Mutating a nanobody against a Methanothrix UspA domain protein

A glutamate on one of the target's helices was the landmark of this site, with an arginine, a phenylalanine and a tyrosine from the starting nanobody gathered around it. The target was a UspA domain-containing protein from an unclassified Methanothrix. The structures and binding outcomes described here were all computed, and none was measured.

Target sequence: MLDKIMIATDGSEASRHAANLGISLAEHSGGRIIAVYVVDMQRIGHLPGYATLHGLKESLLNAMLKEGEEAVSYIEEKSKDGGISCDMVILKGDPSDELLRYSKELGMGILVIGSIGRTAISKFLLGSVAEKVVRHSEVPVMVVPFNSE

Starting nanobody: EVQLLESGGGLVQPGGSLRLSCAASGRSSSTYTMGWFRQAPGKGREFVATILRIDGSTYYGDSVKGRFTISRDNSKNTAYLQMNSLRAEDTAVYYCAANRFEIPDPGDPNLYAYWGQGTQVTVSS

A model of the two together, with the target as the first chain:
């Protein structure tokens, strides 16, 4: 059932590569896309207390919202080029938990993610978000590898 | 980058009406999720209304339901807030907020990427 395709992005080059393949999948299936970025609340939760007092938390949140907007807009623009409908969604929380919850809630046919993300801890290992999603997903998952030549 | 410009604020008597406008400008060419928040002196920002980008669904804060109506003109990238039956407690600076994406809680000001500078609404005898 590939009528609804969720593409997760964190704005990284790896996630854009995964998104392009997800869009190609939608072109072949005639499905539509939901592009999702998750504002990772752990990135905000590590701020020093005095930074919260001086509005740094709000500034970081705003920067992440703009990063997310850019990330999902990339997918929307590429989808339009292919004649594919795309909804843009930003969630906040733990990226893997939010992707698992949201994909199930909407009854997605498939969730597309990159094998590595923003942290790029190792291009030879599955990233923590992708690992948790693959392990616990109740919908099909397409993991797209990324090799930086 | 999106710039938001509010207009239509002013002084009005209780029971009166005002219509606020929020025009989006810049390099944007898309439909926006657009909302209004307000802030009275010494208080935090209060959710007033939002109209969703995707389907035009509207949401209202409890204190304004039935009195305020949000609408949008996509050809002008402009949102409107019609405020009827105004009360003294509606006195505040009204801020427009916007996104090009959907969010799980349209009443959460922390989920809006773009903000206007505000327009003053004063309700007094």
């Amino acid at each position: 059932m590939l009528d609804k395709i969720m593409i997760a992005t964190d704005g990284s080059e790896a996630s854009r590569h995964a998104a392009n393949l997800g869009i190609s999948l939608a072109e072949h299936s005639g499905g539509r896309i939901i592009a999702v970025y998750v504002v990772d609340m752990q990135r905000i939760g590590h701020l020093p207390g005095y930074a919260t007092l001086h509005g740094l938390k709000e500034s970081l949140l705003n920067a992440m919202l703009k990063e997310g907007e850019e990330a999902v807009s990339y997918i929307e623009e590429k989808s339009k080029d292919g004649g594919i409908s795309c909804d843009m969604v930003i969630l906040k929380g733990d990226p893997s938990d939010e992707l698992l919850r949201y994909s199930k809630e909407l009854g997605m046919g498939i969730l597309v993610i990159g094998s590595i993300g923003r942290t790029a801890i190792s291009k030879f290992l599955l990233g923590s978000v992708a690992e948790k999603v693959v392990r616990h997903s109740e919908v099909p998952v397409m993991v797209v590898p990324f090799n930086s030549e | 980058e999106v710039q938001l410009l509010e207009s239509g604020g002013g002084l009005v008597q209780p029971g009166g009406s005002l219509r606020l406008s929020c025009a989006a400008s810049g390099r944007s060419s898309s439909t926006y999720t657009m909302g209004w928040f307000r802030q009275a002196p010494g208080k935090g920002r209060e959710f007033v209304a939002t109209i969703l980008r995707i389907d035009g669904s509207t949401y209202y804060g409890d204190s304004v339901k039935g009195r305020f109506t949000i609408s949008r003109d996509n050809s002008k990238n402009t949102a409107y807030l019609q405020m009827n039956s105004l009360r003294a407690e509606d006195t505040a600076v009204y801020y427009c907020a916007a996104n090009r994406f959907e969010i799980p809680d349209p009443g959460d000001p922390n989920l809006y990427a773009y903000w206007g500078q505000g327009t003053q609404v004063t309700v007094s005898s």

Numbering runs sequentially along each chain, without an antibody scheme. That glutamate was target E69, and the site also included a strand running through target M88 and I90. Every mutation was in the nanobody, and each mutant was compared with the reference, meaning the best design up to that point.

Mutant 1. E102P/P104V/N110D/A113L changed CDR3, where E102 made backbone hydrogen bonds with target M88 and I90, P104 grazed target I90 and L91, N110 rested on target L61, and A113's backbone hydrogen-bonded to target N62. The modelled interaction got weaker. V104, D110 and L113 all made contacts, but P102 lost the backbone pairing. Proline has no amide hydrogen to donate, making it the likeliest culprit.

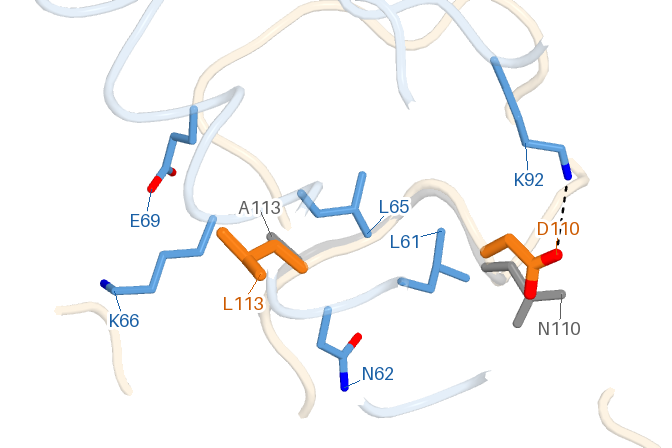
A113L and N110D beside target L61, L65, K66, E69 and K92, with old side chains gray, new ones orange and target residues blue. Throughout, dashed lines are the polar contacts of just the one model drawn; the text counts only contacts that most of the models share.

Mutant 2. R100Q/P104Y/L111Y/A113Q altered positions 104 and 113 again, along with L111, which lay against target K92, and R100, which engaged target E69, S73 and E76. It was predicted to bind far worse. No reliable bound structure emerged, so the cause could not be traced.

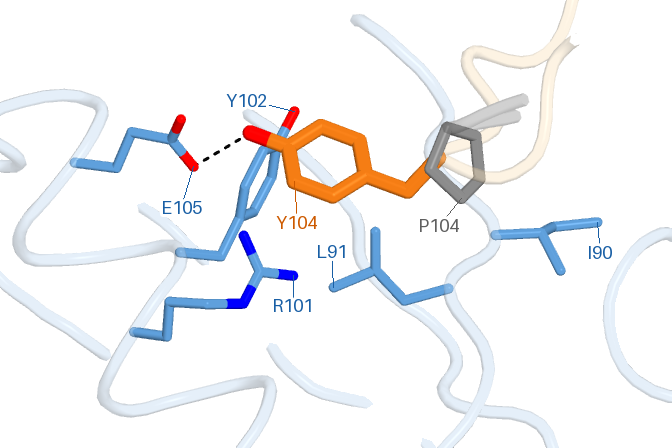
P104Y with target I90, L91, R101, Y102 and E105.

Mutant 3. L111Y/A113I replaced the residues touching target K92 and N62. Predicted binding was essentially unchanged, and the reference stayed. Y111 reached target L91 and hydrogen-bonded to the K92 backbone, while I113 added packing on target L65, K66 and E69. Nanobody Y114 lost its contact with target K66, but the contacts did not explain why the additions brought no benefit.

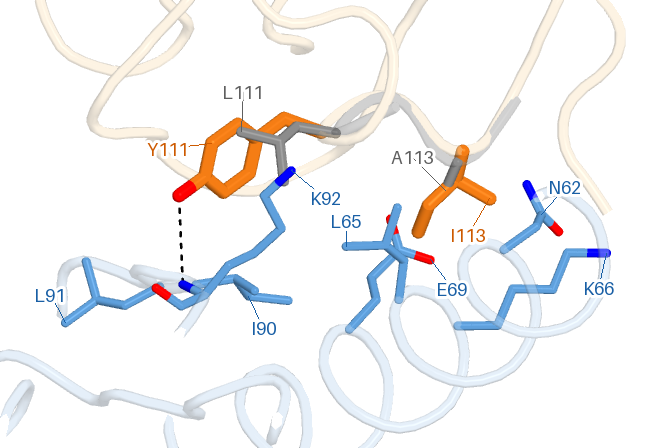
A113I and L111Y near target N62, L65, K66, E69, L91 and K92.

Mutant 4. P104I/L111R/A113I/Y114F combined changes at three familiar positions with one at Y114, which leaned on target K66 and E69 and hydrogen-bonded to the latter. The modelled interaction got much weaker, leaving no trustworthy placement. Losing the tyrosine hydroxyl or putting arginine near target K92 might have hurt, though neither was tested alone.

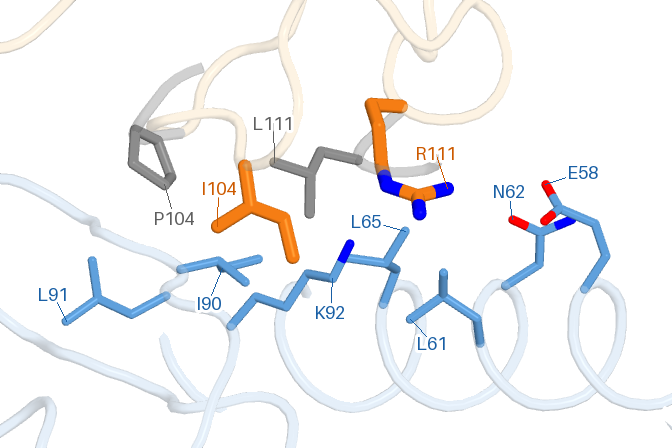
L111R and P104I with target L61, L65, I90, L91 and K92.

Mutant 5. E102L changed only the CDR3 residue whose backbone paired with target M88 and I90. Predicted binding was far worse, and the model could not settle on a complex. Leucine can form the same backbone bonds as glutamate, so the contacts offered no explanation for the result in this background.

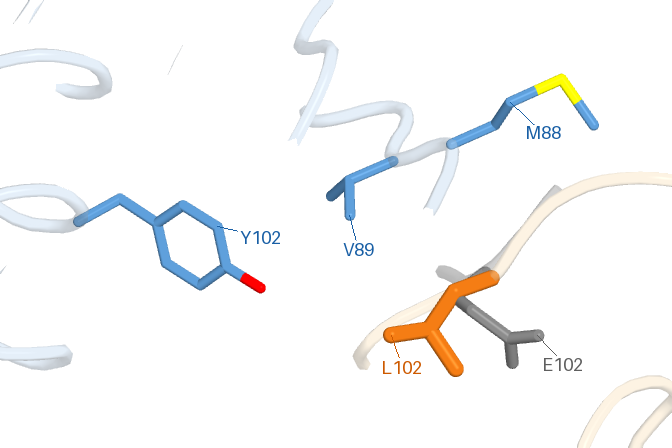
E102L beside target M88, V89 and Y102.

Mutant 6. I54H/I103V changed a CDR2 residue resting on target D87 and a CDR3 residue that skimmed target I90. The modelled interaction stayed about level, so neither was kept. H54 had no persistent contact and V103 still only skimmed, suggesting that the D87 packing mattered little.

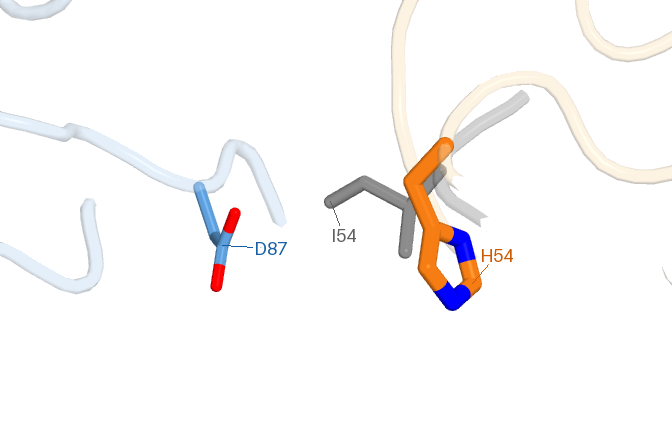
I54H next to target D87.

Mutant 7. A113L, now alone, enlarged the alanine whose backbone bonded to target N62. It was predicted to bind better and became the reference. The hydrogen bond went, as did packing by nanobody R100 on target E69 and Y114 on target K66, but leucine settled against target L65, K66 and E69. It probably covered a greasy patch formed by L65 and the carbon stems of the two charged residues. Isoleucine had reached the same patch in mutant 3 without a gain, so shape or the accompanying mutation may have mattered.

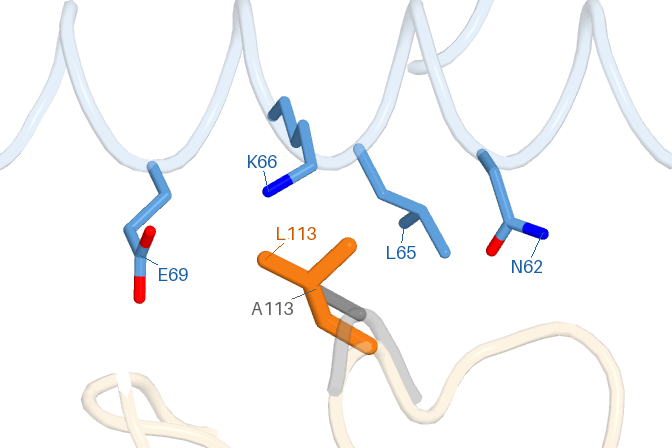
A113L with target N62, L65, K66 and E69.

Mutant 8. S30D/N110D changed a CDR1 serine with no stable target contact and an asparagine that now only brushed target L61 and L65. The modelled interaction got stronger, and both mutations were carried forward. D110 packed on target L61 and formed a salt bridge with target K92, while nanobody R100 gained one with target E69. D30 made no steady contact, so D110 was the more plausible contributor, although the pair was never separated.

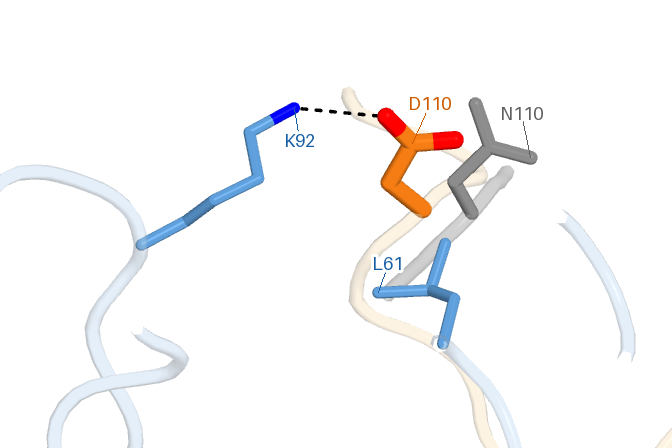
N110D with target L61 and K92.

Mutant 9. R100D reversed the charge of the arginine that packed on and salt-bridged target E69. Predicted binding hardly moved, and the reference kept arginine. D100 still packed on E69 despite their like charges, and nanobody R53 lost its bridge to target E76. Apparently these ion pairs contributed little, as often happens when water competes for charged groups.

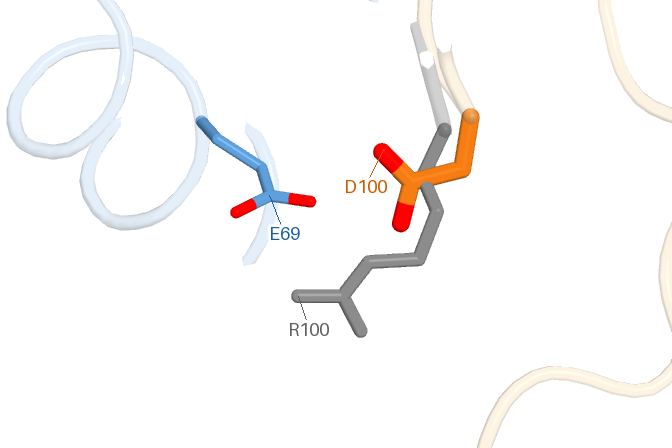
R100D beside target E69.

Mutant 10. R100H/D110G replaced that same arginine and the aspartate touching target L61 and K92. This one was predicted to bind worse. H100 hydrogen-bonded to target E69, G110 barely reached the helix, and nanobody E1 and R53 lost bridges to target K66 and E76, respectively. Since position 100 had tolerated charge reversal, glycine's lost contacts and added flexibility were the more likely cause.

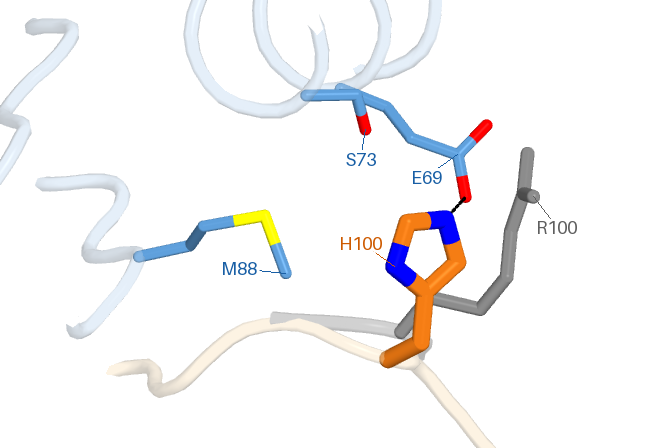
R100H with target E69, S73 and M88.

Mutant 11. L111M changed the leucine lying against target K92. The modelled interaction got stronger, making this the reference. Methionine kept that contact and also reached target L65 and I90, so its flexible, unbranched chain probably fitted well between helix and strand. The gain came even though nanobody E1 and D110 lost their salt bridges to target K66 and K92, respectively.

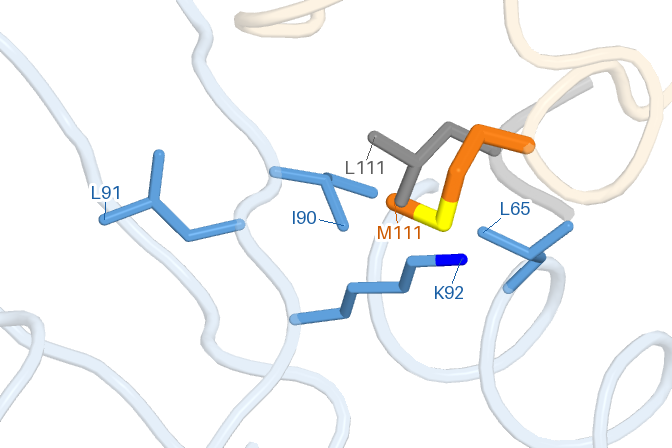
L111M among target L65, I90, L91 and K92.

Mutant 12. P104Y/D110L/M111W/Y114H replaced residues that packed on target L91, on L61, on L65, I90 and K92, and on E69, respectively. It was predicted to bind far worse. Y104 added target Y102, L110 added target E58, and W111 touched target V39, L61, L65 and K92 but missed I90. H114 kept a hydrogen bond to target E69 without the packing, and nanobody D108 lost its bridge to target K92. The extra bulk may have displaced the loop, but no single mutation could be blamed.

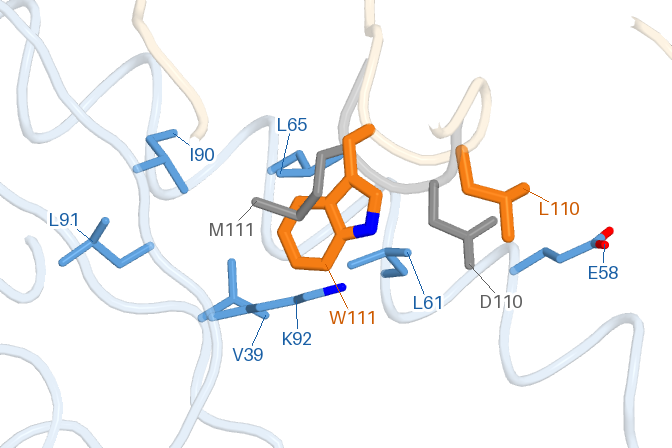
M111W and D110L near target V39, E58, L61, L65, I90 and K92.

Mutant 13. Y32K/R53K/E102L/P104E changed Y32 in CDR1, which had no steady contact, R53 in CDR2, which grazed target M88, the strand-pairing E102, and P104, which sat on target L91. Predicted binding was better, and all four entered the reference. Neither lysine held a contact. L102 preserved the backbone pairing and packed on target V89. E104 lay against target L91 and Y102 and salt-bridged target R101, despite nearby target E98 and E105. Given mutant 5, the effect of E102L evidently depended on its background. Perhaps E104 made up for the removed negative charge, but this was not isolated.

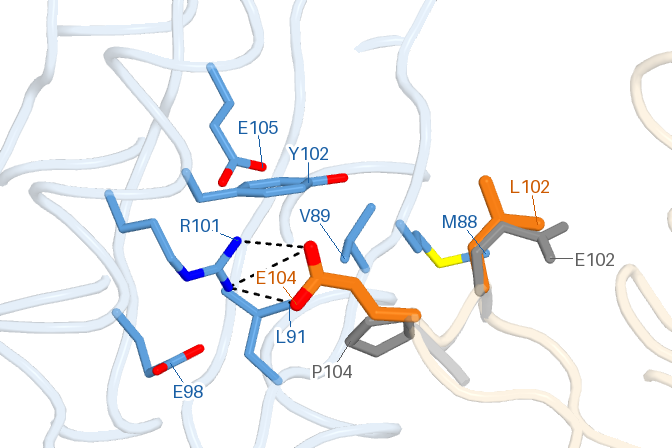
P104E and E102L with target M88, V89, L91, E98, R101, Y102 and E105.

Mutant 14. I54Y/R100Y/F101R/L102I altered I54, now scarcely touching target D87, and three consecutive CDR3 residues. R100 bonded to target E69 and S73, F101 packed on target E69, M88 and I90, and L102 paired with the strand. The modelled interaction got much weaker, with no dependable binding geometry. Putting a charge in the phenylalanine's largely nonpolar seat was a reasonable suspect, though the other mutations could have contributed.

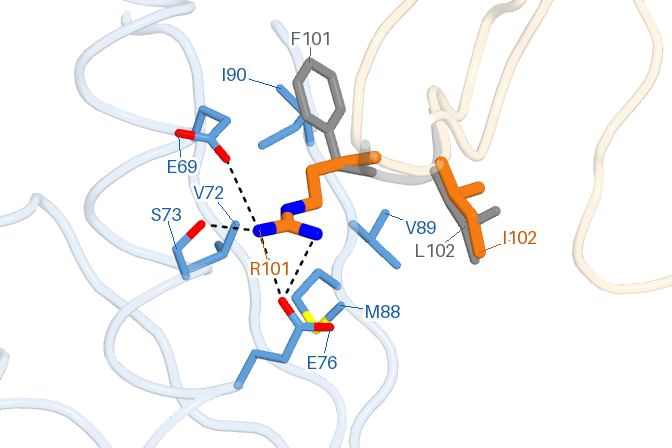
F101R and L102I near target E69, S73, M88, V89 and I90.

Mutant 15. I54R/Y112V changed two residues in marginal contact with target D87 and L65, respectively. It was predicted to bind about as well as the reference and was not adopted. R54 formed a salt bridge with target D87, V112 remained marginal, and nanobody F101 gained packing on target L65. As in mutant 6, contact with D87 seemed to matter little.

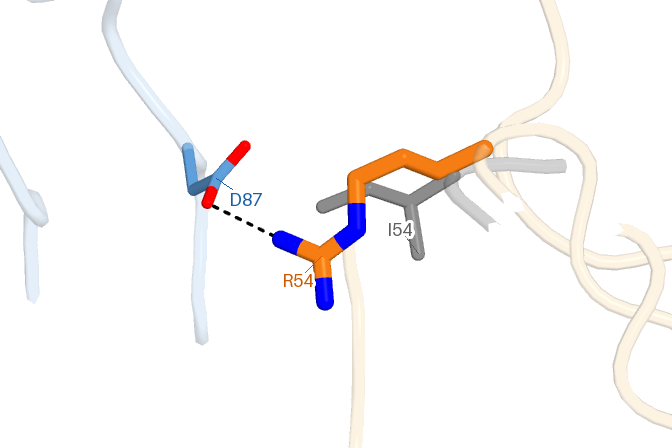
I54R beside target D87.

The best design overall was mutant 13, carrying S30D/Y32K/R53K/E102L/P104E/N110D/L111M/A113L. It was predicted to bind far better than the starting nanobody, with a confidently modelled interface.

Final nanobody: EVQLLESGGGLVQPGGSLRLSCAASGRSSDTKTMGWFRQAPGKGREFVATILKIDGSTYYGDSVKGRFTISRDNSKNTAYLQMNSLRAEDTAVYYCAANRFLIEDPGDPDMYLYWGQGTQVTVSS

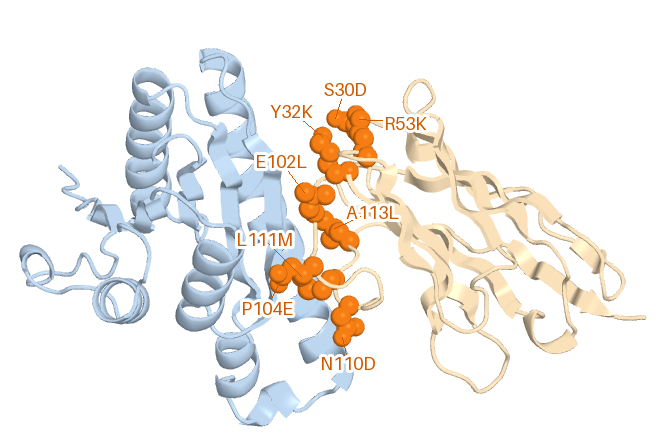
The whole final complex, with the target pale blue, the nanobody pale orange and side chains that differ from the start as orange spheres.

For this target, the predictions favored a CDR3 that paired its backbone with the strand and covered the nonpolar surface between strand and helix. The clearest support was for leucine at nanobody position 113, against target L65, K66 and E69, and methionine at 111, against target L65, I90 and K92. Nanobody F101 and Y114 supplied aromatic packing around target E69, though neither was tested alone. Position 102 appeared to need a backbone able to hydrogen-bond to target M88 and I90, and leucine worked there only alongside other mutations.

Around that core, the favored design placed acidic side chains at nanobody 104, 108 and 110, facing target R101, K92 and L61, respectively. Charge pairing at nanobody 100 and 54 made little predicted difference. The predictions argued against proline at 102 and, more tentatively because the mutations came in groups, against glycine at 110, arginine at 101 or 111, and several bulky replacements at once.